User: The target is a winged helix-turn-helix transcriptional regulator from Sphingomonadales: MKPTDLAELKVNATRMAGRLRLMSHPERLLMLCRMDEGEVSVTELVGLTGLSQSAVSQHLALLRDEGVVSIRGEAQTRFYSLSDPIVRGTIHALCDLCEQHCV

The starting minibinder is: DFDFDLDDENINEEIVEKFIDDGVDAIREYRKGKGLPVDGAKFEKNARKILRKIFKFLYKLVKKNGVSLSAKEYQELFLALVKIFLMLIQ

A model of the two together, with the target as the first chain:
Amino acid sequence: MKPTDLAELKVNATRMAGRLRLMSHPERLLMLCRMDEGEVSVTELVGLTGLSQSAVSQHLALLRDEGVVSIRGEAQTRFYSLSDPIVRGTIHALCDLCEQHCV
Amino acid sequence: DFDFDLDDENINEEIVEKFIDDGVDAIREYRKGKGLPVDGAKFEKNARKILRKIFKFLYKLVKKNGVSLSAKEYQELFLALVKIFLMLIQ
């Protein structure tokens, strides 16, 4: 399964809006940016965000339900990664603008 | 002026400039919340440059995915992108 293959599917207005709404939350955006860099555990996301484990799990459930993240199990640990190309492409495009126009 | 052609039944340059005006207001509110000046000689010009690039990204994303959006849907998604951008520069 490749995330770029999913990006070639048509996205209707409702799905596109849903993706951007999911990104428009500070802690979720931080988690998404981290998951864009590679796989990450719930424990690491708890440390990154400062949220409780239950709050991180709730955010991850929302992202998984919309197909934005993928889960891979290894022994007793679940690893999350960003799988949605619209979300990834948006993060990259906006970060490029930040670098050009941020002091 | 935009450096790309709009070919869409539901928006034109006049409508998009109204979206850009809304984006300038959003950036102004962000800067006020940070205690930053909102009256610089180049503030609005620089803000409009960034905002046009954000809209261009949205427009290309919409066309690449074959989605048809109303003007209101364009406005909503554009402002969501502006919000995401402002969160990224914090």

Where do they meet?

Reply: Binder helices 2 and 3 and their connecting loop cover a mostly hydrophobic surface, formed by the target's helical stretches from N12 to L29 and I86 to C98, plus H101. All structures and outcomes here are computed, with the interface scored from predictions rather than measured. Substituted residues are always the binder's, and those they touch are the target's.

User: What does I50Y+I54Y+L61I do?

Reply: In helix 2, I50 rests on H101, I54 grazes L94 and L97, and L61 meets M16 and I86. The variant ranks far lower, with no reliable placement on the target. Two bulky tyrosines may crowd this face.

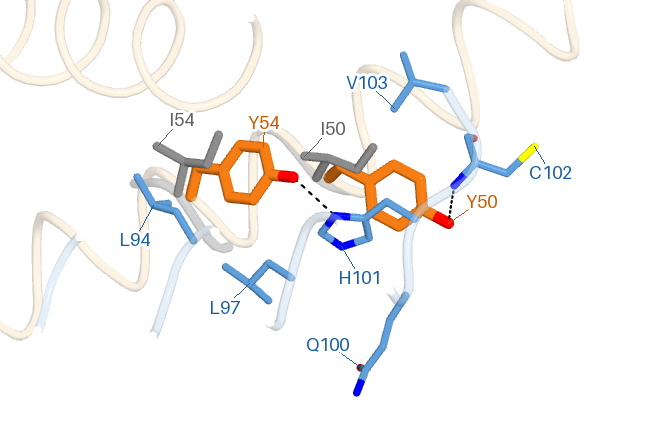
I50Y+I54Y near target L94, L97 and H101, with old side chains gray, new ones orange and target residues blue. Each close-up shows one of several predicted models, with close polar atoms joined by dashes; the text goes by what most predictions agree on, which may be fewer bonds.

User: And F57V+L77N+F85Y?

Reply: F57 lies against G89, T90 and A93; in helix 3, L77 covers M16, A17 and L20, and F85 meets L94, L97 and C98. This is a predicted gain and becomes the parent sequence. V57 sits on A93 and L94, N77 keeps A17 and L20, and Y85 retains its partners. The smaller valine may let helix 2 settle closer, since binder V62 and N65 gain contacts, but no substitution is isolated.

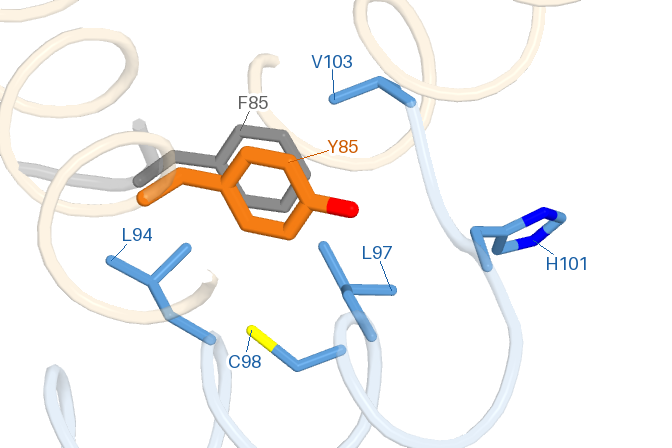
F85Y beside target L94, L97 and C98.

User: How about V57I+L61A+A80F+L81R?

Reply: V57 contacts A93 and L94, and L81 contacts L20, while L61 skims M16 and T90, and A80 skims L20 and S24. The predicted loss is large, and no dependable pose emerges. Arginine's charge probably suits the hydrophobic surroundings of position 81 poorly.

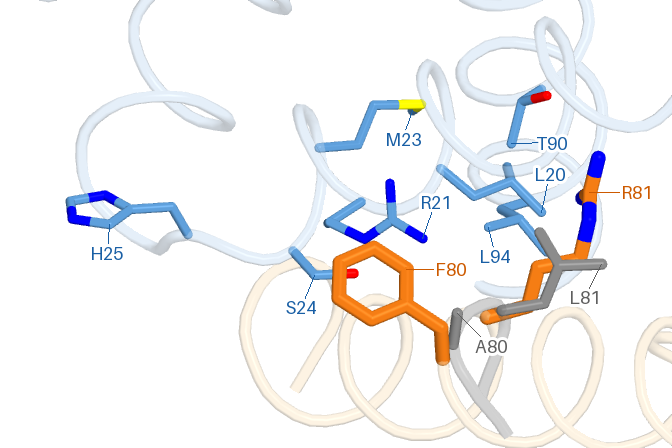
L81R+A80F laid onto the parent's pose, near target L20, S24 and L94.

User: What happens with K49H+L58D+N65L+L69M?

Reply: K49 and L58 only brush H101 and M16, respectively. N65 touches I86 and hydrogen-bonds to N12 through its backbone, and the loop's L69 covers A13 and M16. The variant is inferior by the score. L65 reaches M16 and M69 keeps its partners, but binder positions 65 and 66 both lose their bonds to N12. That, or a charge at formerly hydrophobic position 58, could be the cost.

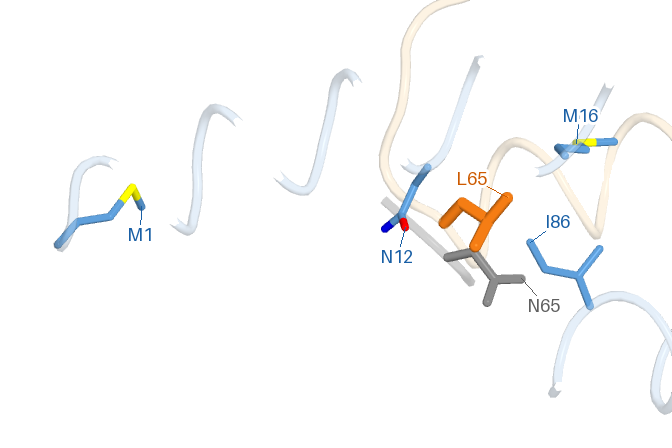
N65L near target N12, M16 and I86.

User: What about I54M+Y85F+M87I+I89S?

Reply: I54 grazes L94 and L97, Y85 meets those and C98, M87 spans S24 to P26 and L29, and I89 touches C98. The ranking is about level, so the parent stays. F85 adds V103, I87 drops H25, and S89 makes only faint contact. Y85's hydroxyl appears dispensable.

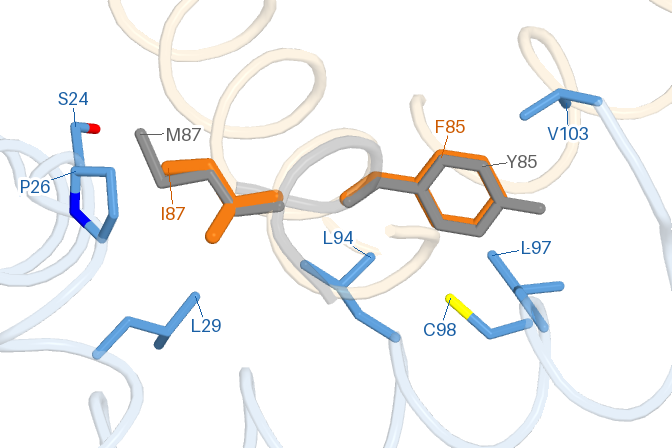
M87I+Y85F with target S24, P26, L29, L94 and C98.

User: And K64F+L81F?

Reply: K64 has no lasting partner, and L81 lies on L20. By the model, this variant is much less likely to bind. F64 stays clear of the target, while F81 adds T90 and L94. Binder V57, G66 and V67 lose contacts, suggesting that the ring at 81 wedges the surfaces apart.

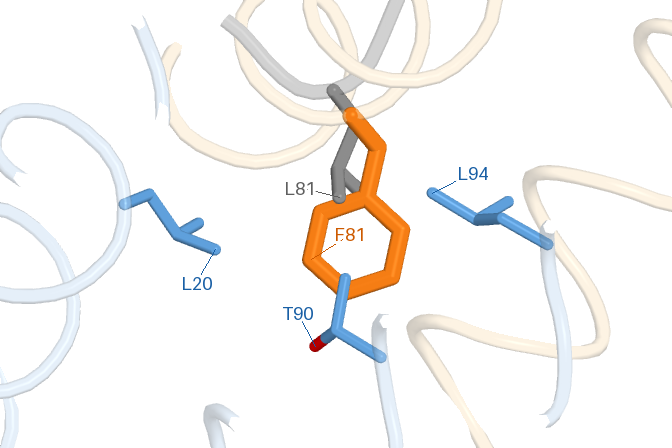
L81F among target L20, T90 and L94.

User: How does I54V+L88M fare?

Reply: I54 lightly touches L94 and L97, and L88 sits against L29 and L94. The score is essentially unchanged. V54 brushes only L97, and M88 extends to C95, so both positions seem to accept these aliphatic replacements.

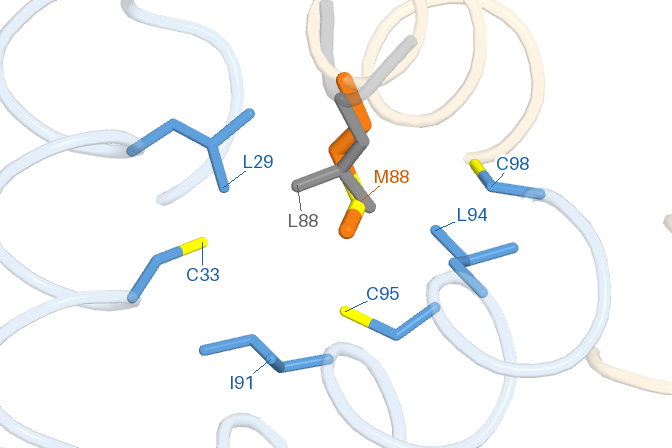
L88M near target L29, L94 and C95.

User: What does Y30N+N65H+A80Y+I84L do?

Reply: Y30, in helix 1, has no regular partner. N65 meets N12 and I86, A80 skims L20 and S24, and I84 nestles among L20, M23, L29 and L94. The combination is computed to be unfavorable. Y80 reaches L20 and R21, but H65 lacks the bond to N12, and L84 trades L20 for S24. Either loss could loosen the fit.

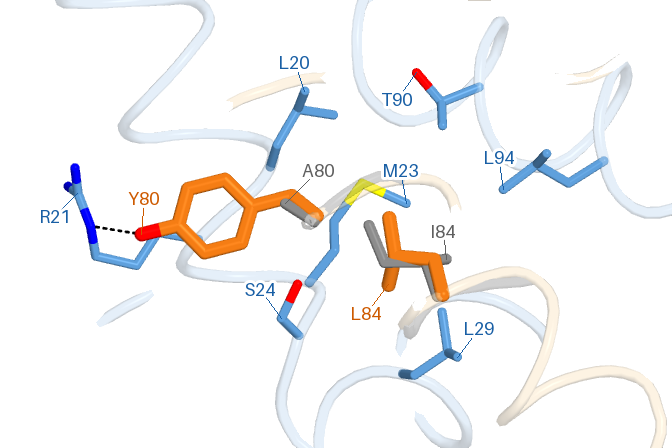
I84L+A80Y with target L20, R21, M23 and L29.

User: And L61W+Y85F+L86F?

Reply: L61 grazes M16 and T90, Y85 covers L94, L97 and C98, and the binder's L86 has no consistent contact. The variant ranks lower. F85 keeps its partners and F86 finds none. W61 presses on M16 while binder I50, V57 and V62 lose contacts, so tryptophan may be displacing helix 2.

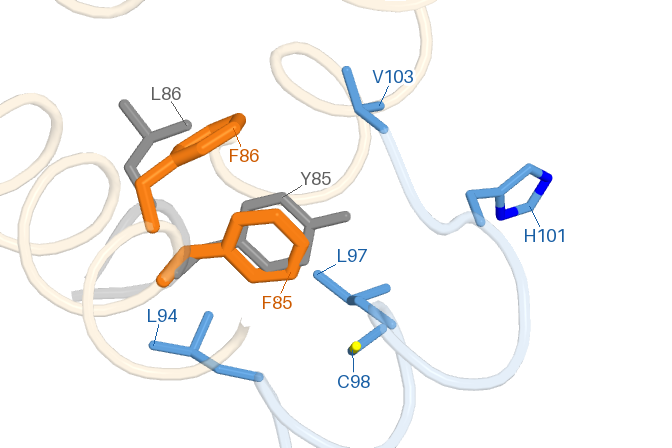
Y85F+L86F near target L94, L97 and C98.

User: What about K49R+A80G+L81I?

Reply: K49 brushes H101, A80 brushes L20 and S24, and L81 rests on L20. This is a predicted loss. R49 hydrogen-bonds to H101 and I81 adds L94, but G80 leaves L20, and binder I50, V57 and G66 lose contacts. Glycine may destabilize helix 3, or isoleucine's branching may fit poorly.

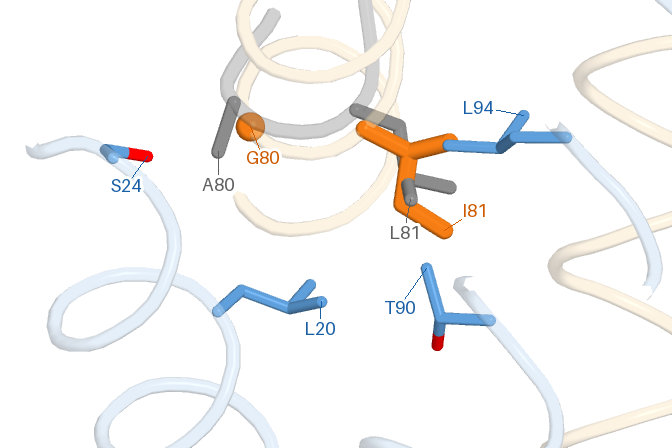
L81I+A80G beside target L20, S24 and L94.

User: How about K63Q+L69I?

Reply: K63 makes no persistent contact, and L69 lies across A13 and M16. The variant scores much like the parent. Q63 remains free and I69 keeps only A13, so reaching M16 from here appears optional.

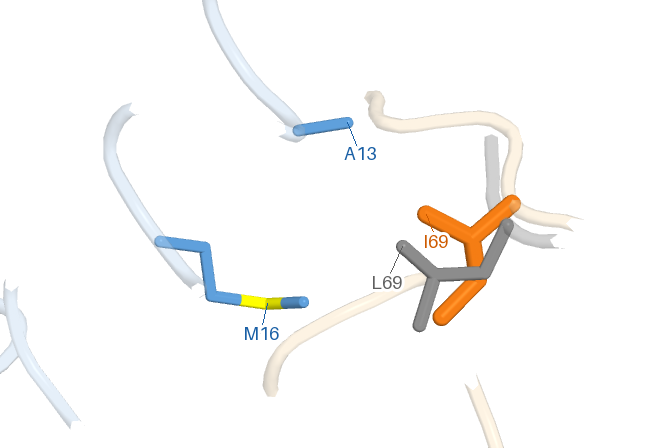
L69I next to target A13 and M16.

User: And V67A+M87L?

Reply: The loop's V67 touches N12, A13 and M16, and M87 touches S24, H25, P26 and L29. The pair is superior by the score and becomes the parent sequence. A67 gives up M16 and L87 gives up H25, while binder L81 now meets L94. Shorter side chains may allow a snugger fit, though the contacts don't show which substitution helps.

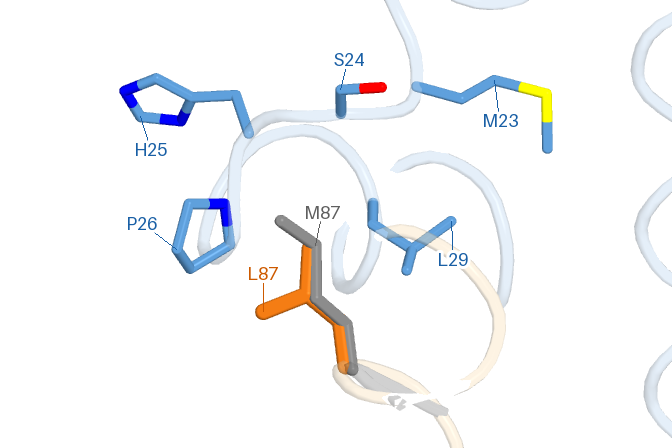
M87L against target S24, P26 and L29.

User: What happens with L61P+G66N+L81D+L88I?

Reply: L61 skims M16 and T90, G66's backbone bonds to N12, L81 meets L94, and L88 meets L29 and L94. This is computed to be highly unfavorable, leaving no trustworthy pose. Proline probably disrupts helix 2, and aspartate would put a charge into hydrophobic packing.

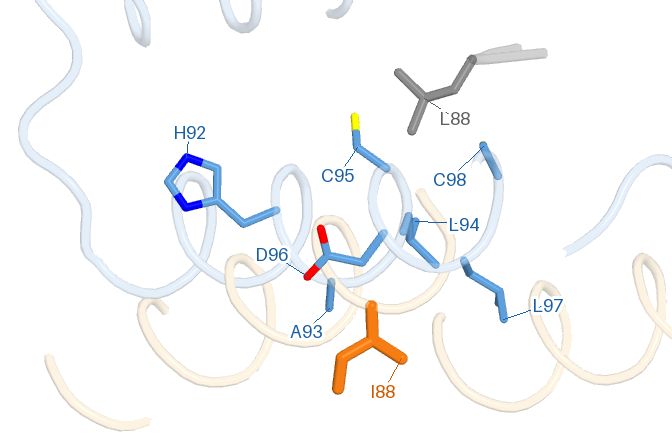
L88I laid onto the parent's pose, near target L94, C95 and C98.

User: What about I50L+L61M?

Reply: I50 contacts L97, H101 and V103, and L61 lightly touches M16 and T90. There is no clear predicted gain or loss. L50 keeps all its partners and M61 settles on M16, likely because both preserve roughly the original size and hydrophobicity.

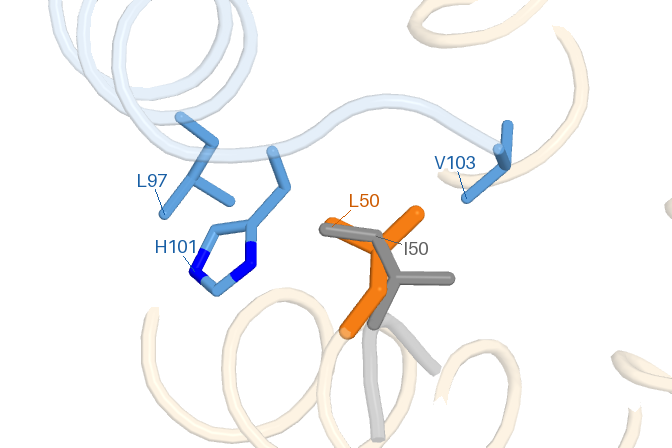
I50L with target L97, H101 and V103.

User: And S68K+Y85W?

Reply: In the loop, S68 touches L9 and shares a backbone-to-backbone hydrogen bond with it. Y85 covers L94, L97 and C98. The variant ranks about the same. K68 touches L9 without the bond, and W85 keeps only L94. The contacts don't explain why these losses cost so little.

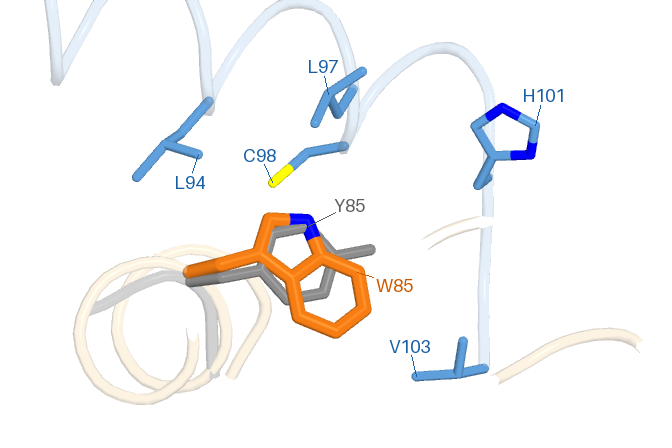
Y85W near target L94, L97 and C98.

User: How does K49N+I50M+K53Q fare?

Reply: All three touch H101, with K53 hydrogen-bonding to it. I50 and K53 also meet L97, and I50 reaches V103. By the model, binding is about as likely as before. N49 loses contact, M50 keeps L97 and H101, and Q53 keeps only L97. The bond to H101 apparently contributes little.

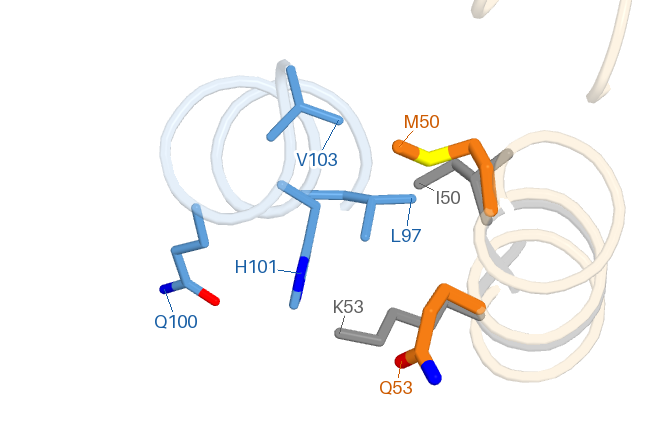
I50M+K53Q beside target L97, H101 and V103.

User: What does K49Q+I84L do?

Reply: K49 lies against H101, and I84 against L20, M23, L29 and L94. The variant is inferior by the score. Q49 lets go of H101, L84 loses L20, and binder K83 loses its bond to the backbone of target S24. Since K49N also gave up H101 in a neutral variant, I84L is the likelier cause; isoleucine's branch may be needed to reach L20.

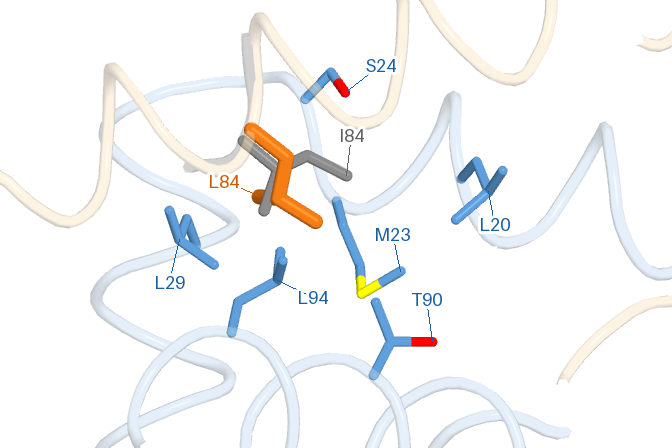
I84L among target L20, M23, L29 and L94.

User: And V38A+S68L+A80V+K83D?

Reply: V38, in a loop, has no stable partner. S68 touches and bonds to L9, A80 grazes L20 and S24, and K83 bonds to S24's backbone. The variant ranks higher and becomes the parent sequence. A38 stays free, L68 keeps both interactions with L9, and V80 fits against L20 and R21. D83 only brushes S24, but binder N77 gains a hydrogen bond to R21 and binder L87 reaches H25. Added hydrophobic surface at 68 and 80 plausibly helps, though neither is isolated.

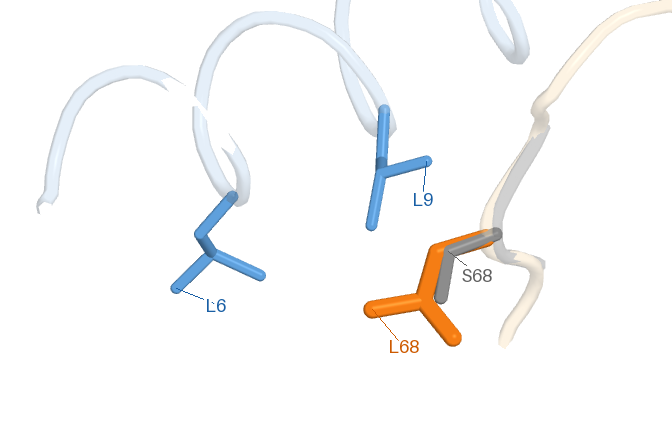
S68L next to target L6 and L9.

User: What about I50R+L61Y?

Reply: I50 meets L97, H101 and V103, while L61 skims M16, L20, I86 and T90. The result is a predicted loss. R50 bonds to L97's backbone and keeps V103 but leaves H101. Y61 bonds to M16's backbone and presses on M16, L20 and I86. The new bonds may not repay the cost of a charge at 50 or extra bulk at 61.

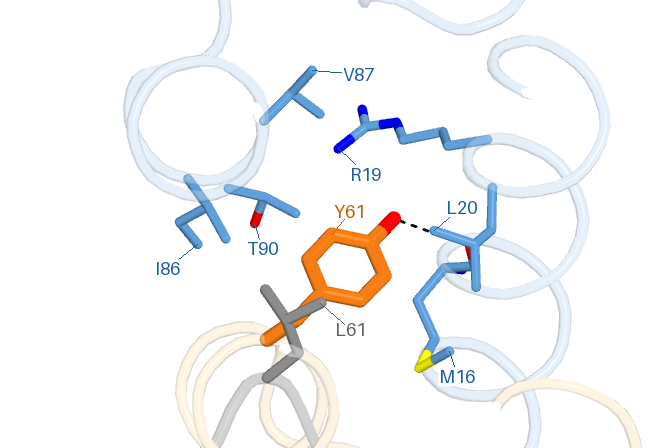
L61Y near target M16, L20 and I86.

User: Which design is best overall?

Reply: The one carrying F57V+L77N+F85Y, V67A+M87L and V38A+S68L+A80V+K83D. It ranks far higher than the start, with a confidently predicted interface. Its sequence is: DFDFDLDDENINEEIVEKFIDDGVDAIREYRKGKGLPADGAKFEKNARKILRKIFKVLYKLVKKNGALLSAKEYQENFLVLVDIYLLLIQ

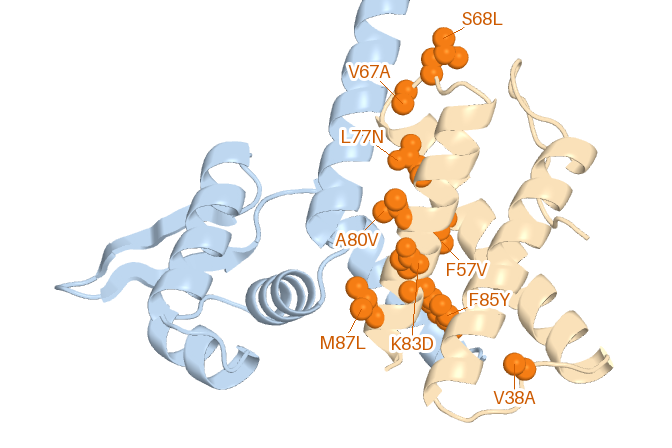
The final complex, with the target pale blue, the binder pale orange and side chains that differ from the start as orange spheres.

User: So what does this target want from a binder?

Reply: The predictions favor closely fitted, mostly aliphatic side chains on its hydrophobic patch, centered on target L20, L29 and L94. Binder helix 3 carries much of the interface, with leucine at 81, isoleucine at 84, leucine at 87, leucine or methionine at 88, and an aromatic ring at 85. Valine at 80 and asparagine at 77 suit the edge by target R21.

In binder helix 2, they favor valine at 57 and medium-sized hydrophobic residues at 50 and 61. Binder N65 and G66 offer backbone bonds to target N12, and the loop's A67, L68 and L69 cover target L9, A13 and M16.

They disfavor replacing binder L81 or I84, putting aromatic rings at 61, and putting tyrosine or arginine at 50. Every such variant ranks lower, although each carries other substitutions too. Extra contacts or hydrogen bonds alone do not ensure a predicted gain, so shape appears to matter more.